# Fitting a minibinder to a bacterial Aha1-like domain

A tryptophan in a proline-rich loop is the most distinctive residue of this site, which also includes methionines, other aromatic rings and several charged side chains. The target is a bacterial protein, the Activator of Hsp90 ATPase homologue 1/2-like C-terminal domain-containing protein.

Target sequence: MTASTQHELVLVREFDAPREKIYKAWTDPDLMKQWFVPRPWGVAEATLDVRAGGSSVIVMQDPEGNQYPNRGVYLEIVKNEKIVFTDAYTSAWEPAEKPFFTGVILLEDLGNGRTKYTAKALHWRAEDKETHEKMGFHEGWGKAADQLAELLAKM

The binder has 63 residues, with two strands and a helix.

Starting design: RKEGFYGVPVTTENGAQYMLFVPFYYDDDDDEPTEEELKEAEERAKKMAEEFKKYLDKRDKER

The predicted pose of the binder on its target:
Amino acid sequence: MTASTQHELVLVREFDAPREKIYKAWTDPDLMKQWFVPRPWGVAEATLDVRAGGSSVIVMQDPEGNQYPNRGVYLEIVKNEKIVFTDAYTSAWEPAEKPFFTGVILLEDLGNGRTKYTAKALHWRAEDKETHEKMGFHEGWGKAADQLAELLAKM
Amino acid sequence: RKEGFYGVPVTTENGAQYMLFVPFYYDDDDDEPTEEELKEAEERAKKMAEEFKKYLDKRDKER
Repeated sequence: MTASTQHELVLVREFDAPREKIYKAWTDPDLMKQWFVPRPWGVAEATLDVRAGGSSVIVMQDPEGNQYPNRGVYLEIVKNEKIVFTDAYTSAWEPAEKPFFTGVILLEDLGNGRTKYTAKALHWRAEDKETHEKMGFHEGWGKAADQLAELLAKM
Repeated sequence: RKEGFYGVPVTTENGAQYMLFVPFYYDDDDDEPTEEELKEAEERAKKMAEEFKKYLDKRDKER
């Protein structure tokens, strides 16, 4: 895997869990609330219409109870294999004013109940990618992946 | 050392909202960070948020 002309940031992990559990953690709102953002922040609510063209709304909540909705649209869904979502739209046919990235989640079966997890952030501009990395892409997405691993062990 | 994250919302001039989660470290002996550790994390995270906001505001004007 080499650097993409799409200006991407990539996190790769191997999880001791089958793809089906990881996919469920990404697509079931009650599970997503348990891992998606670094604690002590949380997800107050998630509404996920998991299909190509479906909307997603994830409401992040700080420890004081303030809420910050994040809206996007799924571009591609392949059950247990691939999830693509973007902030370029706030719902189907409603362009977002200032998109920042498109996310790609790839789940590859490694056998023996293990999965290779690849999470990518694709940016339209090199500067957006560089700024995202400077602002902590690896640290934040890595922390979320650690929390996901913790959840998977309980599932 | 334990690792925590300080979250800072960033709102651009055009109203777009982003969340930054900035790592910091605190003493293993505590269940929670001290006031001093939180203050240091806040200062660092606010500086990063200001830089991010400036970048986004400049980018949005160019677009």

All structures and outcomes here are computed, and none rests on a binding measurement. Each variant is made from the running best, initially the starting design, and compared with it.

## 1. G7Q/E51Q/R63Y

G7Q/E51Q/R63Y is predicted to bind more weakly than the starting design. The changes lie in the binder's first strand, helix and final residue, respectively. Neither design can be placed reliably on the target, so contacts cannot explain the difference.

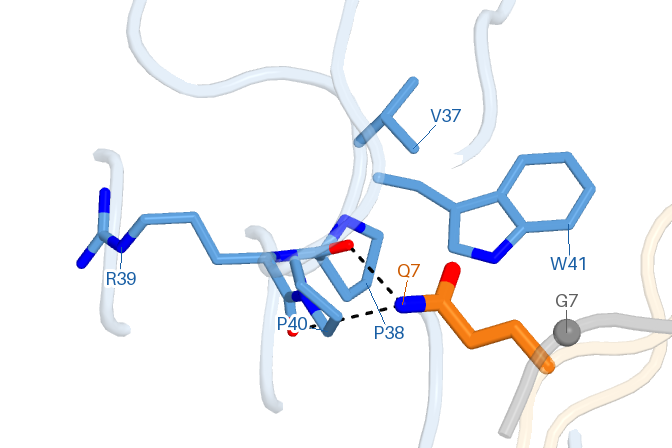
G7Q with the old residue in gray, the new side chain in orange and target residues V37 to W41 in blue. Throughout, dashed lines are the polar contacts of just the one model drawn; the text counts only contacts that most of the models share.

## 2. Y18Q/R63E

Y18Q/R63E is favored by the calculation and becomes the running best. The binder now takes up a defined position, with Q18 in its second strand against target F100 and its terminal E63 grazing target K98 and R125. Replacing arginine with glutamate may relieve repulsion from these basic residues, but neither change is tested alone.

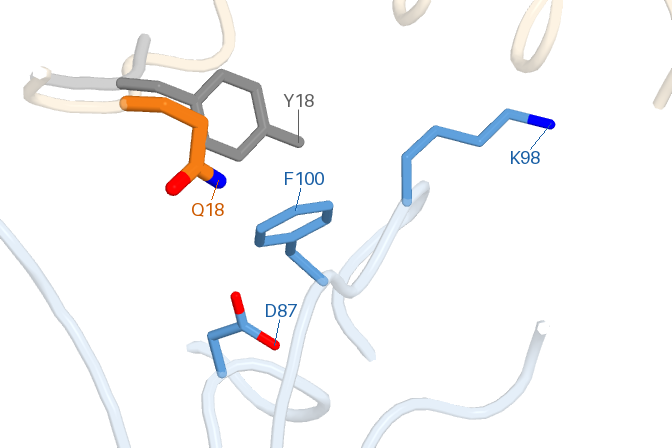
Y18Q with target D87, K98 and F100.

## 3. D60L/E63D

The calculation disfavors D60L/E63D. In the running best, D60 on the binder's helix rests against target K98 and forms a backbone hydrogen bond with it. The variant removes that acidic side chain, shortens the terminal one and no longer docks reliably. A poorer match to the basic patch is a possible cause.

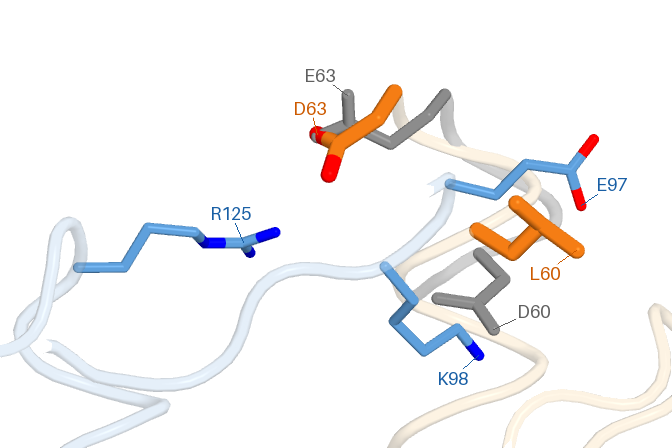
D60L/E63D with target E97, K98 and R125.

## 4. P23I/R59G

P23I/R59G is predicted to bind far more weakly, and its placement becomes uncertain. Beforehand, binder P23 in the second strand touches target E139, while binder R59 forms a salt bridge with target D128 and a hydrogen bond to the backbone of target P99. Glycine removes the arginine side chain and tends to destabilize helices, which could explain the loss, although the branched isoleucine may contribute.

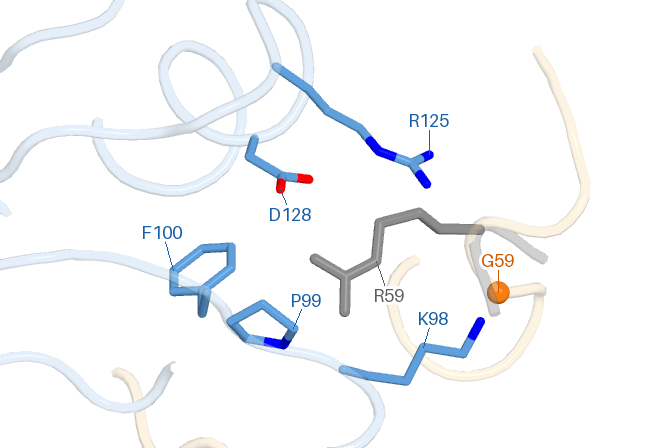
R59G laid onto the earlier design's pose, with target K98, P99, F100, R125 and D128.

## 5. N14Y/E63Q

N14Y/E63Q is predicted to bind more tightly, and both changes are carried forward. Binder loop position 14 has no persistent contact before or after, and Q63 only brushes target R125, so local contacts explain little. Elsewhere, binder V8 and T12 reach target M135 and E97, and binder Q18 hydrogen-bonds to target D87, while binder L56 and D60 lose contacts.

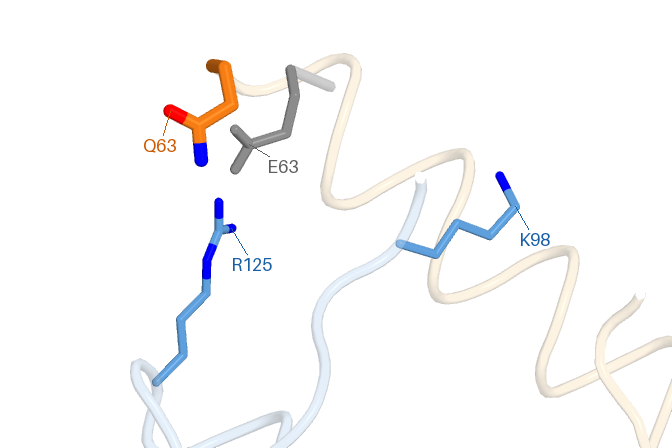
E63Q with target K98 and R125.

## 6. Y14N/D30E

Y14N/D30E is disfavored by the calculation. The restored binder N14 touches target K98, and loop position 30 stays off the interface. Binder V8 and T12 lose their recent contacts, and binder M19 loses a backbone hydrogen bond to target N70. A contact gained at a changed residue can thus accompany a poorer overall prediction.

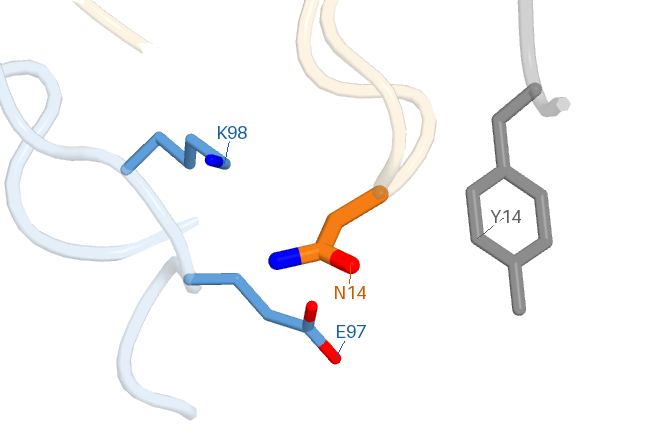
Y14N with target E97 and K98, the old binder laid onto the new pose.

## 7. Q18H/M19Q

Q18H/M19Q is predicted to bind far more tightly and becomes the running best. In the binder's second strand, position 18 trades its hydrogen bond to target D87 for contact with the ring of target F100. Binder Q19 lies against target W41, M60 and Y68 as methionine did, and hydrogen-bonds to target N70, where methionine offered a backbone bond.

Glutamine plausibly suits this spot because its methylene groups can meet nonpolar neighbors while its amide serves a polar partner. However, the changes arrive together and the whole binder shifts, bringing its P9 onto target W41 and its L56 onto target F100, so neither change can take sole credit.

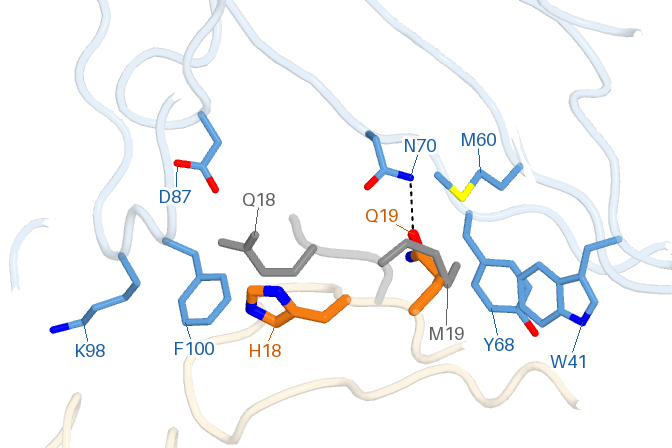
Q18H/M19Q with target W41, M60, Y68, N70, D87, K98 and F100.

## 8. P23A/E35P/E42K

The calculation favors P23A/E35P/E42K, making it the running best. Binder A23 touches target E139 just as proline did, and helix positions 35 and 42 remain off the interface. The contacts do not explain the gain. The binder's own fold might benefit, since alanine restores a backbone NH to the strand and proline often suits the start of a helix.

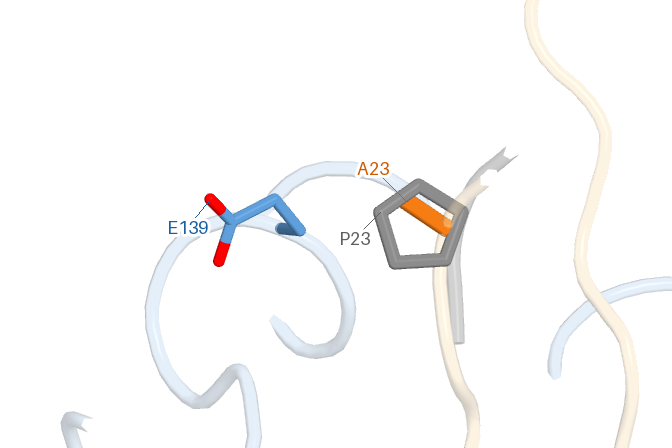
P23A with target E139.

## 9. F52V/L56M

Much weaker binding is predicted for F52V/L56M. On the binder's helix, F52 spans target F100, T131 and M135, whereas the smaller valine no longer reaches F100. Binder M56 keeps leucine's contact with that ring. Lost aromatic packing at position 52 is therefore the likelier cause, though it is not isolated.

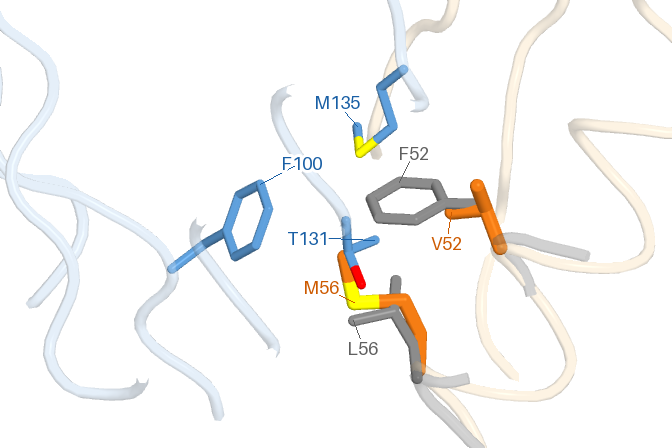
F52V/L56M with target F100, T131 and M135.

## 10. F5Y/Q19P

F5Y/Q19P is strongly disfavored by the calculation. In the binder's first strand, F5 nestles among target P38, E139, G140 and K143, of which tyrosine retains only E139 and K143. Binder P19 loses target W41 and Y68 along with the hydrogen bond to N70, and the binder shifts. The added hydroxyl may fit poorly, and proline, unable to donate a hydrogen bond, may also distort the strand.

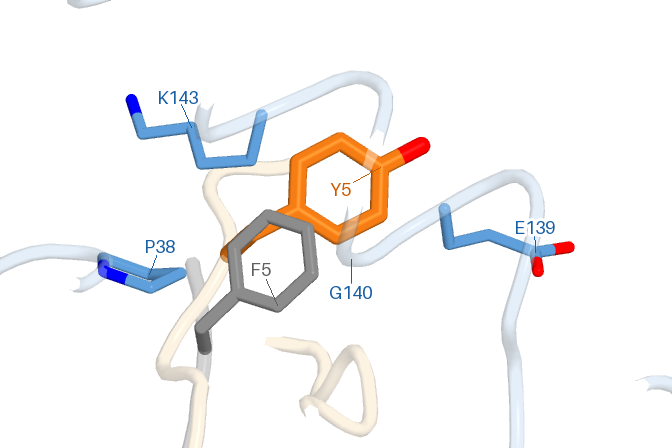
F5Y with target P38, E139, G140 and K143.

## 11. D30R/K61R

D30R/K61R leaves predicted binding about the same and is not kept. Neither binder position, in the loop or on the helix, makes lasting contact with the target before or after. This probably explains why even a charge reversal is tolerated.

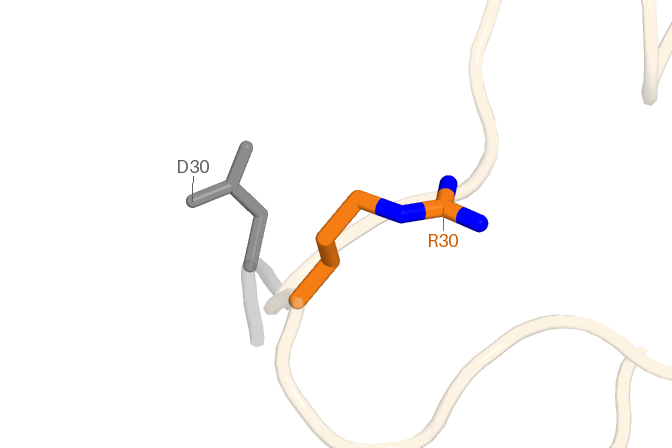
D30R, the old binder laid onto the new pose, with no target residue close enough to draw.

## 12. F24Y/D28E

The calculation is essentially indifferent to F24Y/D28E, so the running best stands. Both changes are conservative, and neither binder position engages the target. Position 24 directly follows the contacting A23, but consecutive side chains in a strand generally point in opposite directions.

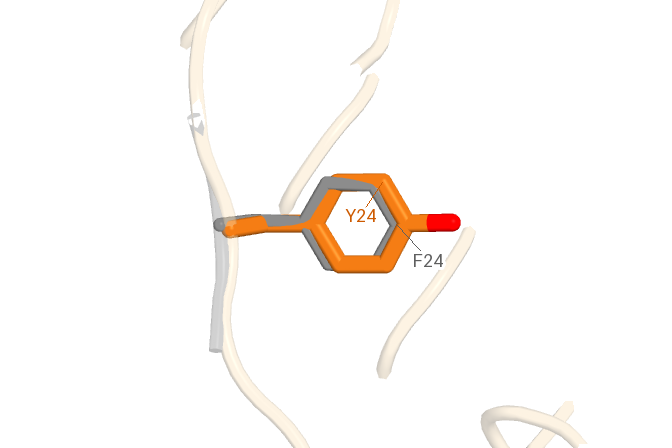
F24Y, with no target residue near enough to show.

## 13. D28E/K58R

D28E/K58R is predicted to bind about as tightly as the running best and is set aside. Binder E28 again stays clear of the target, while R58 on the helix forms a salt bridge with target E127 that lysine did not. Such surface ion pairs often yield little, because both charges give up favorable interactions with water.

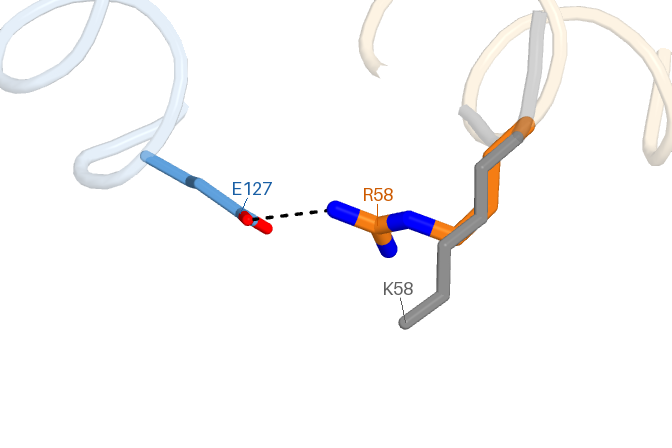
K58R with target E127.

## 14. F5V/A23E

F5V/A23E is predicted to bind far more weakly. Binder V5 still meets target P38 and K143 but loses the ring's contacts with E139 and G140. Binder E23 touches target E139 as alanine did, now placing one negative charge beside another. Both reduced packing and repulsion are plausible causes.

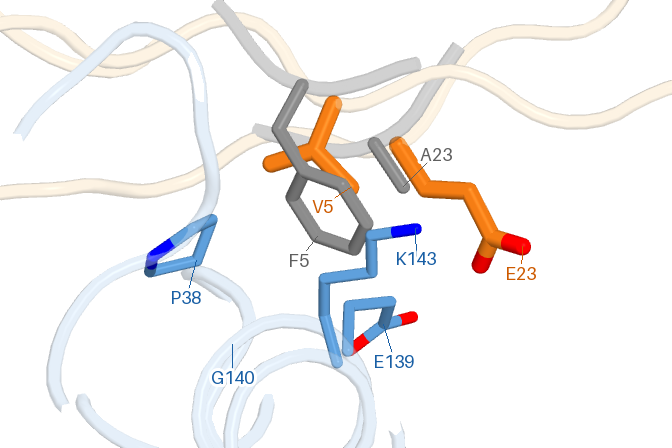
F5V/A23E with target P38, E139, G140 and K143.

## 15. Y14N/Q19L

The calculation strongly disfavors Y14N/Q19L. Binder L19 preserves contact with target W41, M60 and Y68 but loses the hydrogen bond to N70, suggesting that glutamine's polar tip matters. Binder position 14 only skims the target in either form. Still, Y14N also appears in the disfavored variant 6 and may share responsibility.

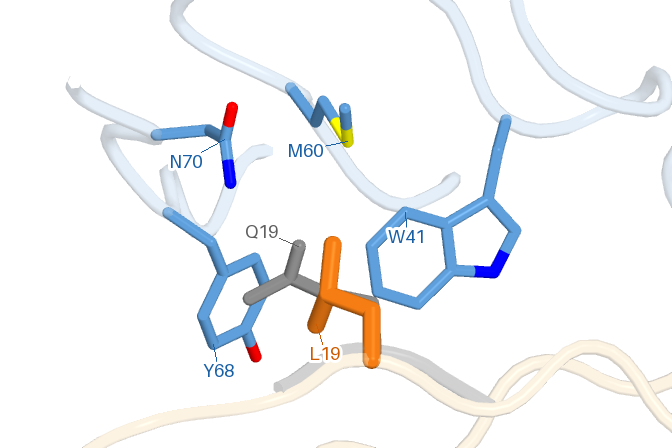
Q19L with target W41, M60, Y68 and N70.

## 16. F5W/F21L

Far weaker binding is predicted for F5W/F21L, which cannot be positioned with confidence. In the running best, binder F21 in the second strand lies against target V37, P38, W41 and M60, and binder F5 also meets P38. Tryptophan may be too bulky at position 5, and leucine may cover too little surface at 21, but the effects cannot be separated.

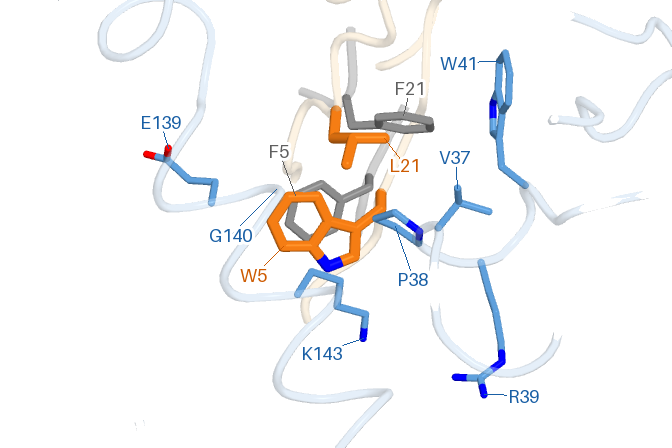
F5W/F21L with target V37, P38, R39, W41, E139, G140 and K143.

## 17. A16D/M48K

A16D/M48K makes little difference to predicted binding and is not adopted. In the binder's second strand, D16 has only glancing contact with target K98, where alanine sat against it. Binder helix position 48 exchanges packing against target M135 for a hydrogen bond to the backbone of K134, and binder Y14 engages target E97 and K98. The gains and losses may offset each other.

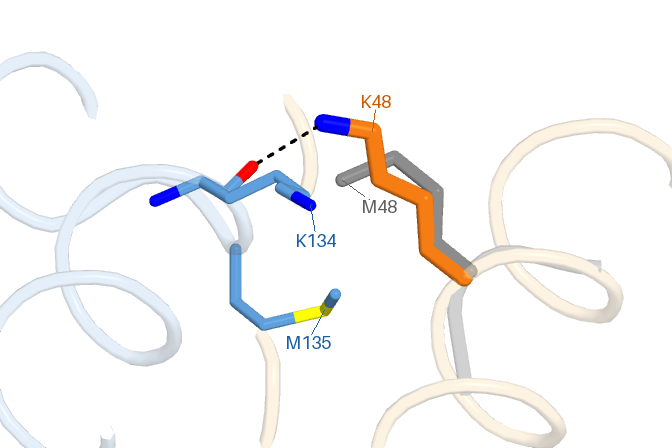
M48K with target K134 and M135.

## The resulting design

The best design overall is variant 8, which carries N14Y/Y18H/M19Q/P23A/E35P/E42K/R63Q relative to the start. It is predicted to bind far more tightly than the starting design, with a confidently modelled interface.

Final sequence: RKEGFYGVPVTTEYGAQHQLFVAFYYDDDDDEPTPEELKEAKERAKKMAEEFKKYLDKRDKEQ

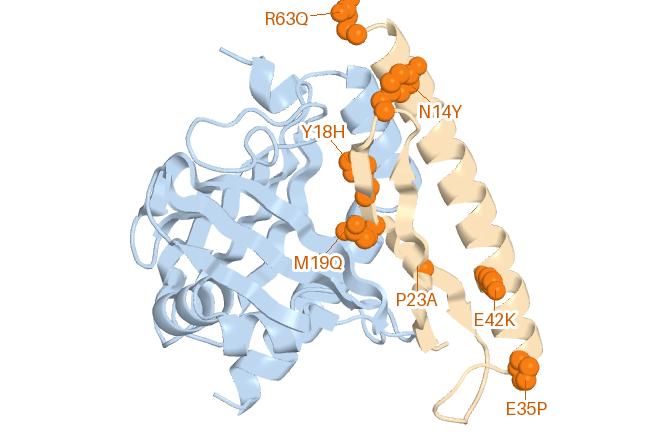
The final complex, with the target in pale blue, the binder in pale orange and side chains that differ from the start as orange spheres.

## What this target wants from a binder

On the binder's strands, the predictions favor phenylalanine at 5, between target P38 and the helix bearing G140, and at 21, against target V37 and W41. They favor glutamine at 19, which combines packing around target W41 with a hydrogen bond to N70. The preferred design also has histidine at 18 beside target F100 and a small, neutral alanine at 23 beside target E139.

On the binder's helix, the favored arrangement sets aromatic F52 and nonpolar L56 against target F100, with F52 also reaching target M135. Binder Y55, which is never varied, hydrogen-bonds to target D128, and binder R59 supplies that residue's positive partner. Binder positions 24, 28, 58 and 61 tolerate conservative changes.

Because the changes come in groups, the cautions for single positions are inferences. The predictions disfavor designs that shrink or enlarge binder F5, replace the rings at 21 or 52 with smaller aliphatic groups, put leucine or proline at 19, remove the arginine at 59, or bring an acid next to target E139.